# Shaping a minibinder for a Botryosphaeriaceae NTPase

The target is a GlmZ-inactivating NTPase from Botryosphaeriaceae, possibly one domain of it: MSRAASPQDNVPRYTLCLVSHSNSPPLRPEPAFQFDLHSVPNPPRAMRQAMTGKHRDLQTALLQDTAFCAELNRAYGIIKAAMTEFELSRRRPPPHRPTAPSTTEQDPDVLLVGCFCSKGKHRSPAFVESLVETEEWPSTWHVKAIHRELDDVTDKDNHYE

The starting design is a 66-residue minibinder: LRRQIDALSQADLERFRDWAERQPDPYAQMLARILRAYELTADVIEFLLMRNPYYLETFREWMRAR

Modelled complex:
């Protein structure tokens, strides 16, 4: 079964790029904002030794933790507000007022968000995967997960250090 | 700043949004449009105010006028 799609239906206008990473080095290019997951308790040592935050069993364990879930809810609200501001600023920019413009190489259609913990292997990849799985993201946005410490180094689409 | 936001009731936050919508300042109007799209939480308001000094200025103006 094949459906003819309009050109607008095939191409999201914006990308939300969620990057999990370790505390050091910082994410480059600099993200628009980031979430610090150090306050979320680590999963049990046996799980940490056997799996990463990309494994469903570790994600399920973290989803039982009230601090992890509270931070997911907080991040979801903040990211949606940022996405709305991102869109409005491009459709109806307010008249210029003096601010210090940043000279960056960021893609103007990408909203880059960092999520970090100490090593970037457990809490922050699980956090990013849990955010990506929400069904509430607007369909005009492509939502992309990158795990800086876990993704295959041969993947040329991974541009973040 | 967070302590000031935390002292506000949900009704106070809605009054801030509605007041901002009535201001001629286009940053106040943009802030009001963002805040109308979502349930108002202290986390979201703090985030917006901390990232844009014109939003913070709008909030401070309202706090003085109320």
């Amino acid at each position: 079964m094949s459906r003819a799609a309009s050109p607008q239906d095939n191409v999201p206008r914006y990308t939300l790029c969620l990057v999990s990473h370790s505390n050091s080095p910082p994410l480059r290019p600099e993200p628009a904002f980031q979430f610090d997951l150090h306050s979320v308790p680590n999963p049990p040592r046996a799980m940490r030794q056997a799996m990463t935050g990309k494994h469903r069993d570790l994600q399920t364990a973290l989803l039982q933790d009230t601090a992890f879930c509270a931070e997911l809810n907080r991040a979801y609200g903040i990211i949606k507000a940022a996405m709305t501001e991102f869109e409005l600023s491009r459709r109806r920019p307010p008249p210029h007022r003096p601010t210090a413009p940043s000279t960056t190489e960021q893609d103007p259609d990408v909203l880059l968000v960092g999520c970090f913990c100490s090593k970037g292997k457990h809490r922050s990849p699980a956090f990013v995967e849990s955010l990506v799985e929400t069904e509430e993201w607007p369909s005009t946005w492509h939502v992309k997960a990158i795990h800086r410490e876990l993704d295959d180094v041969t993947d040329k689409d991974n541009h973040y250090e | 700043l967070r302590r000031q936001i935390d002292a506000l009731s949900q009704a106070d936050l809605e009054r801030f949004r509605d007041w901002a919508e009535r201001q001629p300042d286009p940053y106040a109007q943009m802030l009001a449009r963002i805040l109308r799209a979502y349930e108002l939480t202290a986390d979201v308001i703090e985030f917006l105010l901390m990232r844009n000094p014109y939003y913070l200025e709008t909030f401070r103006e309202w706090m003085r006028a109320r």

The site follows a target helix from Arg74 to Ser89, flanked by one loop carrying Ala32 and Phe33 and another carrying Arg92, Pro94 and Pro95. Every structure and binding effect here is computed, not measured. Each mutant alters two binder residues in the current lead, initially the starting design.

## Mutant 1

Problem: What do glutamates in place of Phe47 and Arg51, both in helix 4, do?

Solution: They are predicted to be very harmful. Phe47 packs against target Phe33, Ile78 and Ala82, and Arg51 hydrogen-bonds to the target's Ala32 backbone. No reliable pose remains, perhaps because a carboxylate suits neither a greasy patch nor a backbone carbonyl.

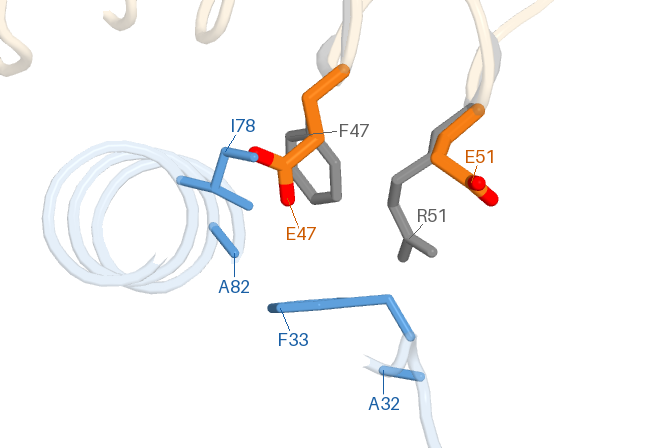
Glutamates 47 and 51 overlaid on the lead's pose near target Ala32, Phe33 and Ile78, with old side chains gray, new ones orange and target residues blue. These views use one predicted model apiece and draw its polar contacts as dashes; only those that persist from model to model count as bonds in the text.

## Mutant 2

Problem: What about phenylalanine in place of Pro26 and glutamine in place of Asp43?

Solution: The pair is expected to hurt badly, leaving the pose uncertain. Pro26 in helix 3 rests on target Pro94 and Pro95, where a larger ring may not fit. Asp43 in helix 4 meets target Arg74, and glutamine removes a complementary charge.

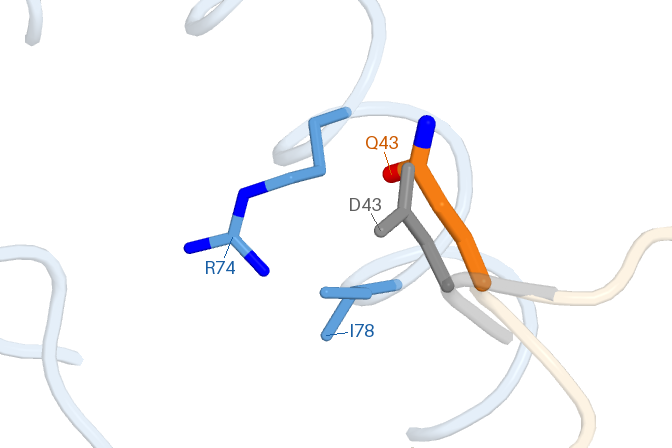
Gln43 overlaid on the lead's pose near target Arg74 and Ile78.

## Mutant 3

Problem: How does methionine in place of Ile34 fare with phenylalanine in place of Tyr54?

Solution: The mutant is predicted to bind far more weakly, with no dependable pose. Ile34 in helix 3 packs on target Ala81 and Glu85, and Tyr54 in helix 5 on target Thr99. Losing a rigid branched shape or a hydroxyl could be responsible.

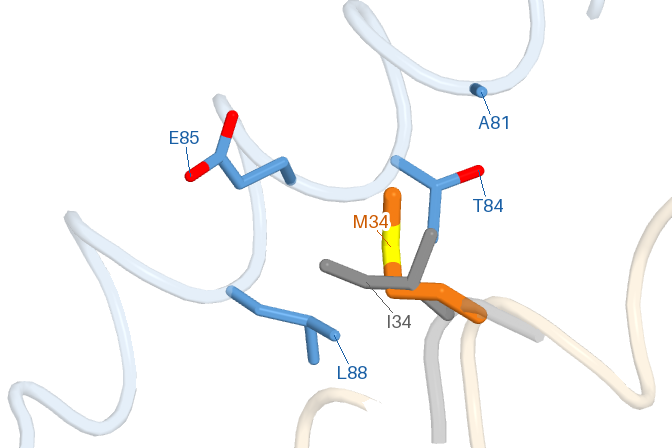
Met34 beside target Ala81, Thr84 and Glu85.

## Mutant 4

Problem: What follows from tryptophan in place of Asp25 and alanine in place of Arg51?

Solution: They are predicted to destabilize the complex greatly, and its geometry becomes unclear. Asp25, in a loop, has no lasting target contact. Alanine cannot supply Arg51's hydrogen bond to target Ala32, a plausible cost.

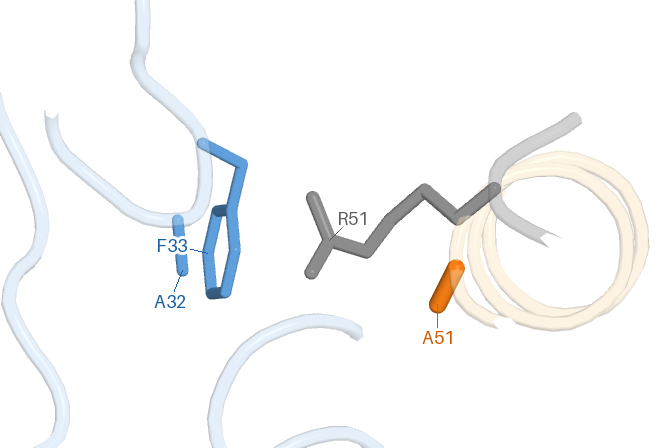
Ala51 beside target Ala32 and Phe33.

## Mutant 5

Problem: And asparagine in place of Asp25, with glutamine in place of Arg51?

Solution: These too are predicted to be very harmful, giving no trustworthy pose. Glutamine can donate hydrogen bonds but may lack the reach to target Ala32. Asp25's lost charge could also matter.

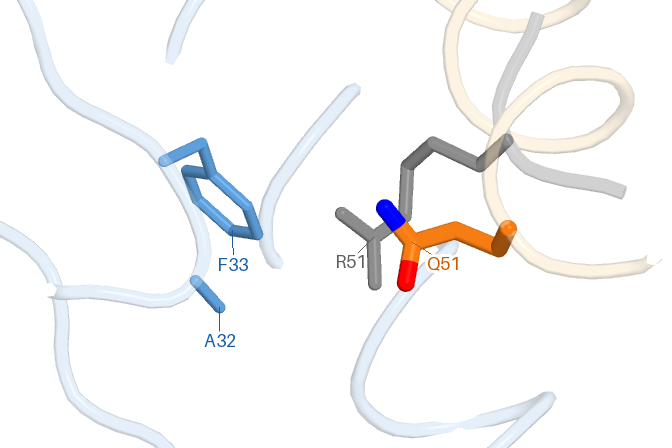
Gln51 beside target Ala32 and Phe33.

## Mutant 6

Problem: What happens with threonine in place of Asp43 and glutamate in place of Tyr54?

Solution: Much weaker binding is predicted, with no settled pose. Threonine removes the negative charge beside target Arg74, while glutamate removes the ring against target Thr99. Their effects cannot be separated.

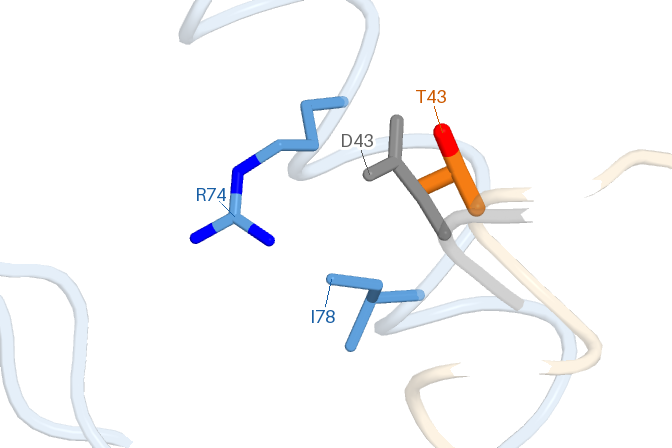
Thr43 beside target Arg74 and Ile78.

## Mutant 7

Problem: How does helix 5 take arginine in place of Tyr55 and isoleucine in place of Glu57?

Solution: This is expected to hurt severely. Tyr55 both packs against and hydrogen-bonds to target Glu85, while Glu57 makes no regular contact. Arginine could in principle pair with Glu85, yet no convincing pose emerges.

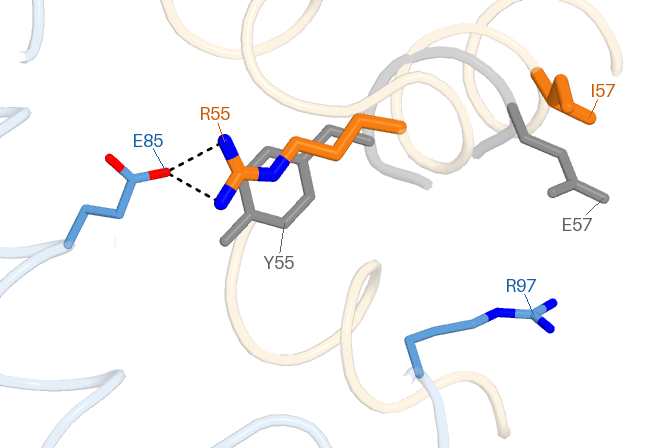
Arg55 and Ile57 with target Glu85 and Arg97.

## Mutant 8

Problem: What comes of phenylalanine in place of Tyr27 and tyrosine in place of Leu48?

Solution: Strong destabilization is predicted, and the pose is unresolved. Tyr27 in helix 3 lies against target Pro94, and phenylalanine keeps that ring. Leu48 in helix 4 only grazes target Glu85, so the contacts offer little explanation.

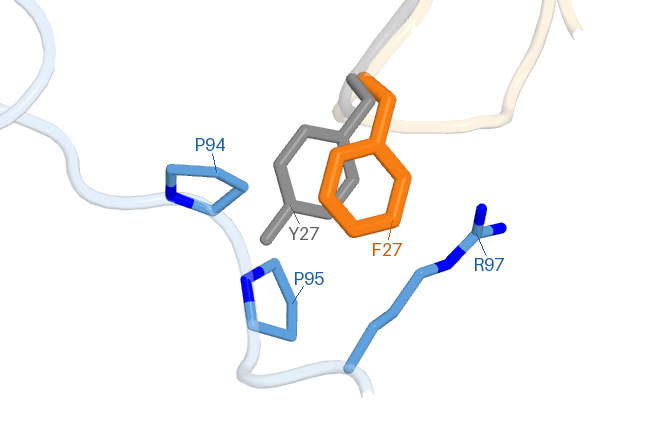
Phe27 overlaid on the lead's pose near target Pro94, Pro95 and Arg97.

## Mutant 9

Problem: What about tryptophan in place of Met30, in helix 3, and threonine in place of Val44, in helix 4?

Solution: The mutant is predicted to bind far more weakly. Trp30 keeps methionine's contacts with target Leu88 and Pro94 and adds Ser89 and Arg92, while Thr44 still touches target Gly77. However, binder Tyr38 loses its hydrogen bonds to target Lys80 and Thr84. The bulky ring may shift the binder.

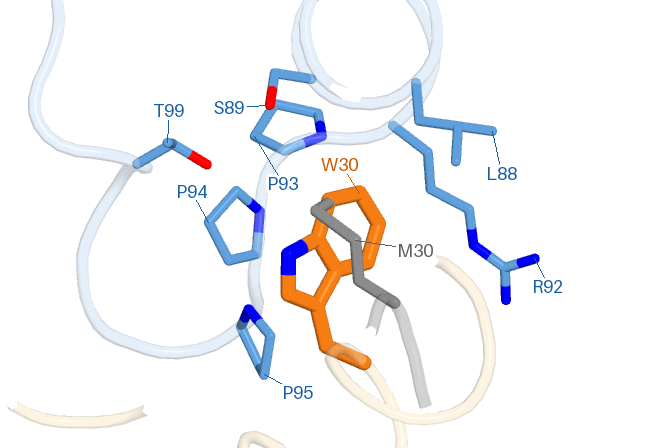
Trp30 among target Leu88, Ser89, Arg92 and Pro94.

## Mutant 10

Problem: How do leucines in place of Tyr38 and Phe47 fare?

Solution: They are predicted to be highly harmful, with no credible pose. Tyr38, in the loop after helix 3, hydrogen-bonds to the target's Thr84 and Lys80 backbone, which leucine's side chain cannot do. Leu47 may also underfill the patch at target Phe33.

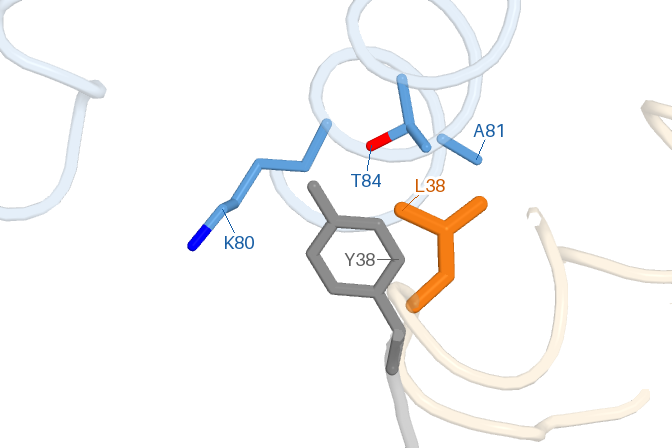
Leu38 overlaid on the lead's pose near target Lys80, Ala81 and Thr84.

## Mutant 11

Problem: What do isoleucine in place of Phe47 and lysine in place of Tyr55 do?

Solution: They are expected to hurt greatly, leaving the binder's placement in doubt. Both remove aromatic rings, one against target Phe33 and Ile78, the other against target Glu85. Hydrophobicity and opposite charge may be poor substitutes for shape.

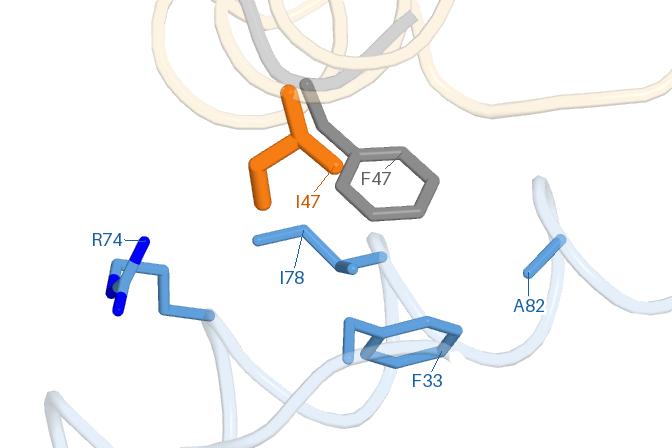
Ile47 overlaid on the lead's pose near target Phe33, Ile78 and Ala82.

## Mutant 12

Problem: What results from tryptophan in place of Asp25 and arginine in place of Leu48?

Solution: Binding is predicted to be much weaker, without a reliable pose. Neither original residue does much at the interface, so contacts do not explain this. The binder's own fold may be affected.

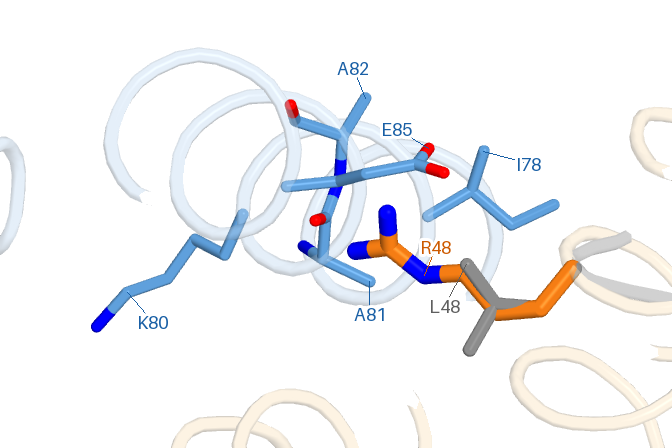
Arg48 overlaid on the lead's pose near target Ala81, Ala82 and Glu85.

## Mutant 13

Problem: How about glutamate in place of Asp25 and tryptophan in place of Tyr38?

Solution: The pair is predicted to destabilize the complex sharply, and no clear pose appears. Glutamate preserves the charge, so suspicion falls on tryptophan, which may crowd target Lys80, Ala81 and Thr84.

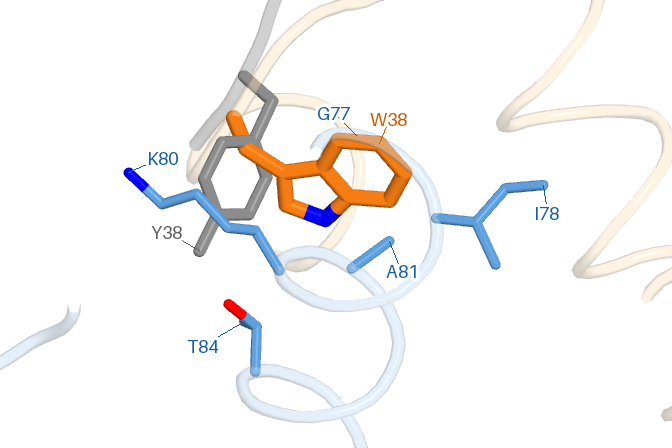
Trp38 overlaid on the lead's pose near target Lys80, Ala81 and Thr84.

## Mutant 14

Problem: What if phenylalanine in place of Tyr27 accompanies arginine in place of Leu48?

Solution: This is predicted to be very harmful, again without a dependable pose. Each mutation has appeared in another much poorer mutant, so either the lost hydroxyl near target Pro94 or the new charge near target Glu85 could matter.

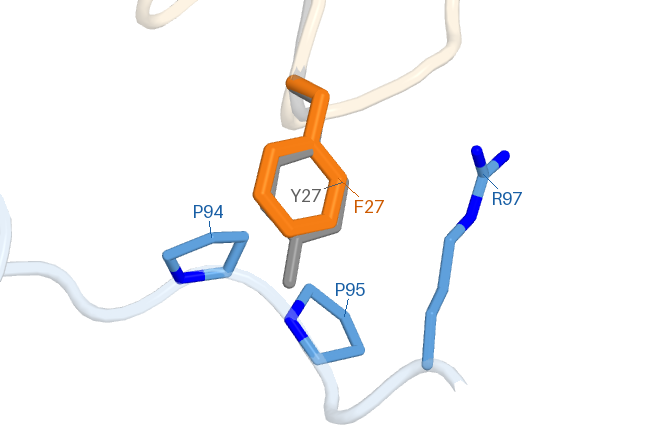
Phe27 overlaid on the lead's pose beside target Pro94, Pro95 and Arg97.

## Mutant 15

Problem: What do methionine in place of Ile34 and glutamine in place of Tyr55 bring?

Solution: They are expected to hurt badly, and the pose is uncertain. Both original residues pack on target Glu85, and flexible replacements may cradle it less well.

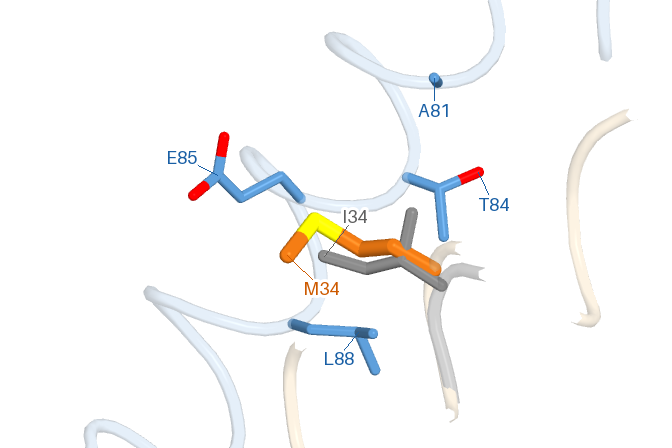
Met34 overlaid on the lead's pose near target Ala81, Glu85 and Leu88.

## Mutant 16

Problem: How does helix 3 take arginine in place of Met30 and glutamate in place of Arg33?

Solution: The pair is predicted to stabilize the complex and becomes the current lead. Arg33 sits near the like-charged target Arg92, whereas Glu33 forms a salt bridge with it, still packing on target Leu88. Arg30 gives up target Pro94 but hydrogen-bonds to the Leu88 and Arg92 backbones, despite bringing its own positive charge close. Binder Tyr27 gains a hydrogen bond to the target's Arg97 backbone. Turning repulsion into attraction plausibly contributes.

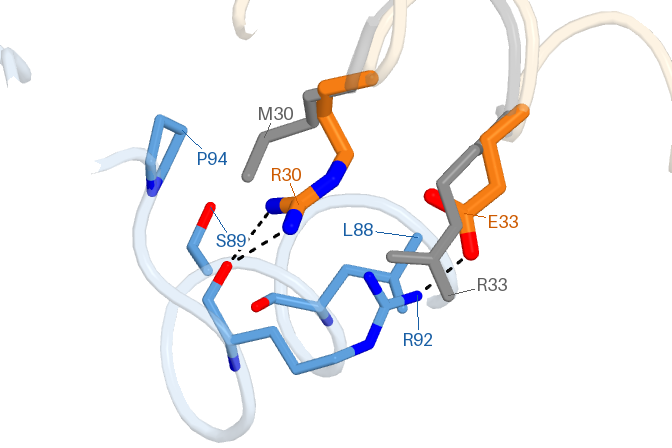
Arg30 and Glu33 with target Leu88, Arg92 and Pro94.

## Mutant 17

Problem: What follows from glutamate in place of Ala37, in helix 3, and asparagine in place of Tyr38?

Solution: This mutant is predicted to bind more tightly and is carried forward as the current lead. Glu37 adds packing on target Thr84. Asn38 keeps the hydrogen bond to Thr84 and moves its backbone bond from target Lys80 to Ala81. A compact polar group may fit this helix face better than a ring.

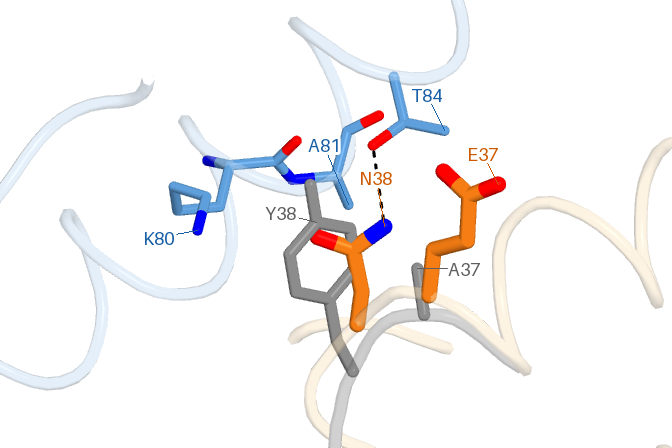
Glu37 and Asn38 with target Lys80, Ala81 and Thr84.

## Mutant 18

Problem: What about valine in place of Arg30 and arginine in place of Asn38?

Solution: They are predicted to be harmful, so the current lead stays. Val30 keeps target Leu88 but loses the bond to the Arg92 backbone. Arg38 retains the bond to target Thr84 and reaches back to the Lys80 backbone. Meanwhile, binder Glu37 leaves Thr84 and binder Arg51 loses target Ala32, suggesting a shifted fit.

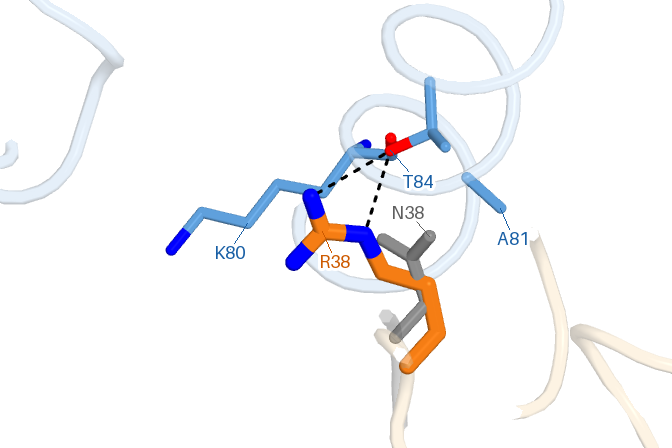
Arg38 beside target Lys80, Ala81 and Thr84.

## Mutant 19

Problem: What happens on restoring methionine in place of Arg30 and alanine in place of Glu37?

Solution: The reversal is predicted to be harmless, with about the same binding, and the current lead stands. Met30 trades the backbone bond to target Arg92 for packing on Pro94, and Ala37 only brushes target Thr84. Only Glu33 and Asn38 now differ from the start, suggesting that together they carry most of the gain.

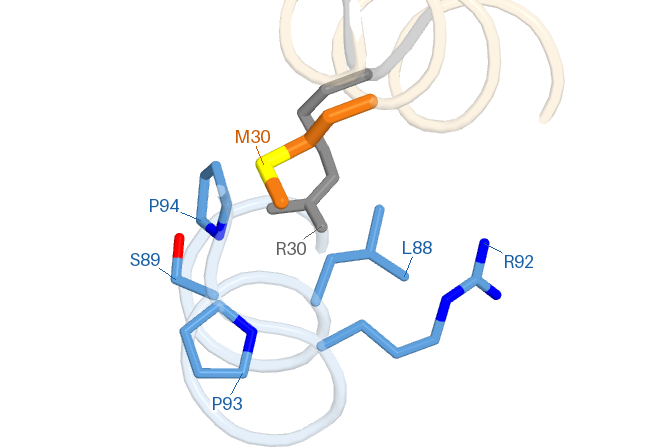
Met30 among target Leu88, Arg92 and Pro94.

## What this target wants

The best design is mutant 17, with Arg30, Glu33, Glu37 and Asn38. It has a confidently modelled interface and is predicted to bind far more tightly than the start.

Its sequence is: LRRQIDALSQADLERFRDWAERQPDPYAQRLAEILRENELTADVIEFLLMRNPYYLETFREWMRAR

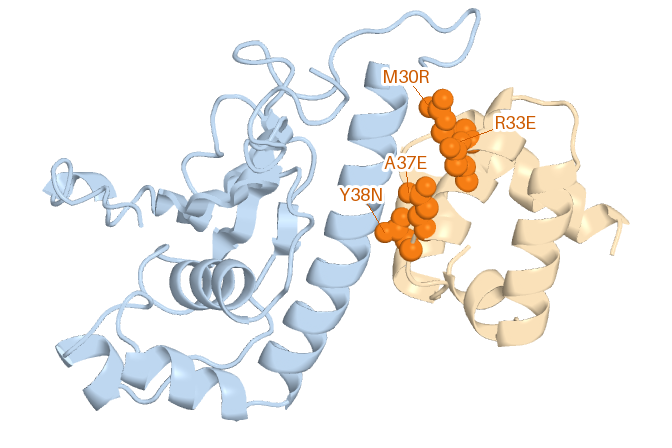
The final complex, with the target pale blue, the binder pale orange and side chains that differ from the start as orange spheres.

The predictions favor an acidic residue at binder position 33, facing target Arg92, and a small hydrogen-bonding residue at 38, against target Ala81 and Thr84. Position 30 accepts arginine or methionine over target Leu88, and 37 accepts glutamate or alanine, at least in the pairings tried.

They also favor keeping the binder's Phe47 on the hydrophobic patch at target Phe33 and Ile78, Arg51 reaching the target's Ala32 backbone, and branched Ile34 and aromatic Tyr55 around target Glu85. Binder Pro26 and Tyr27 cover the proline-rich loop, while Asp43 and Val44 meet target Arg74 and Gly77.

The modelled results argue against tryptophan at 30 or 38, leucine or arginine at 38, and removing the rings at 47 and 55. Even changing the lightly engaged Asp25 and Leu48 looks risky. Since every mutation came with a partner, these single-position preferences remain inferences.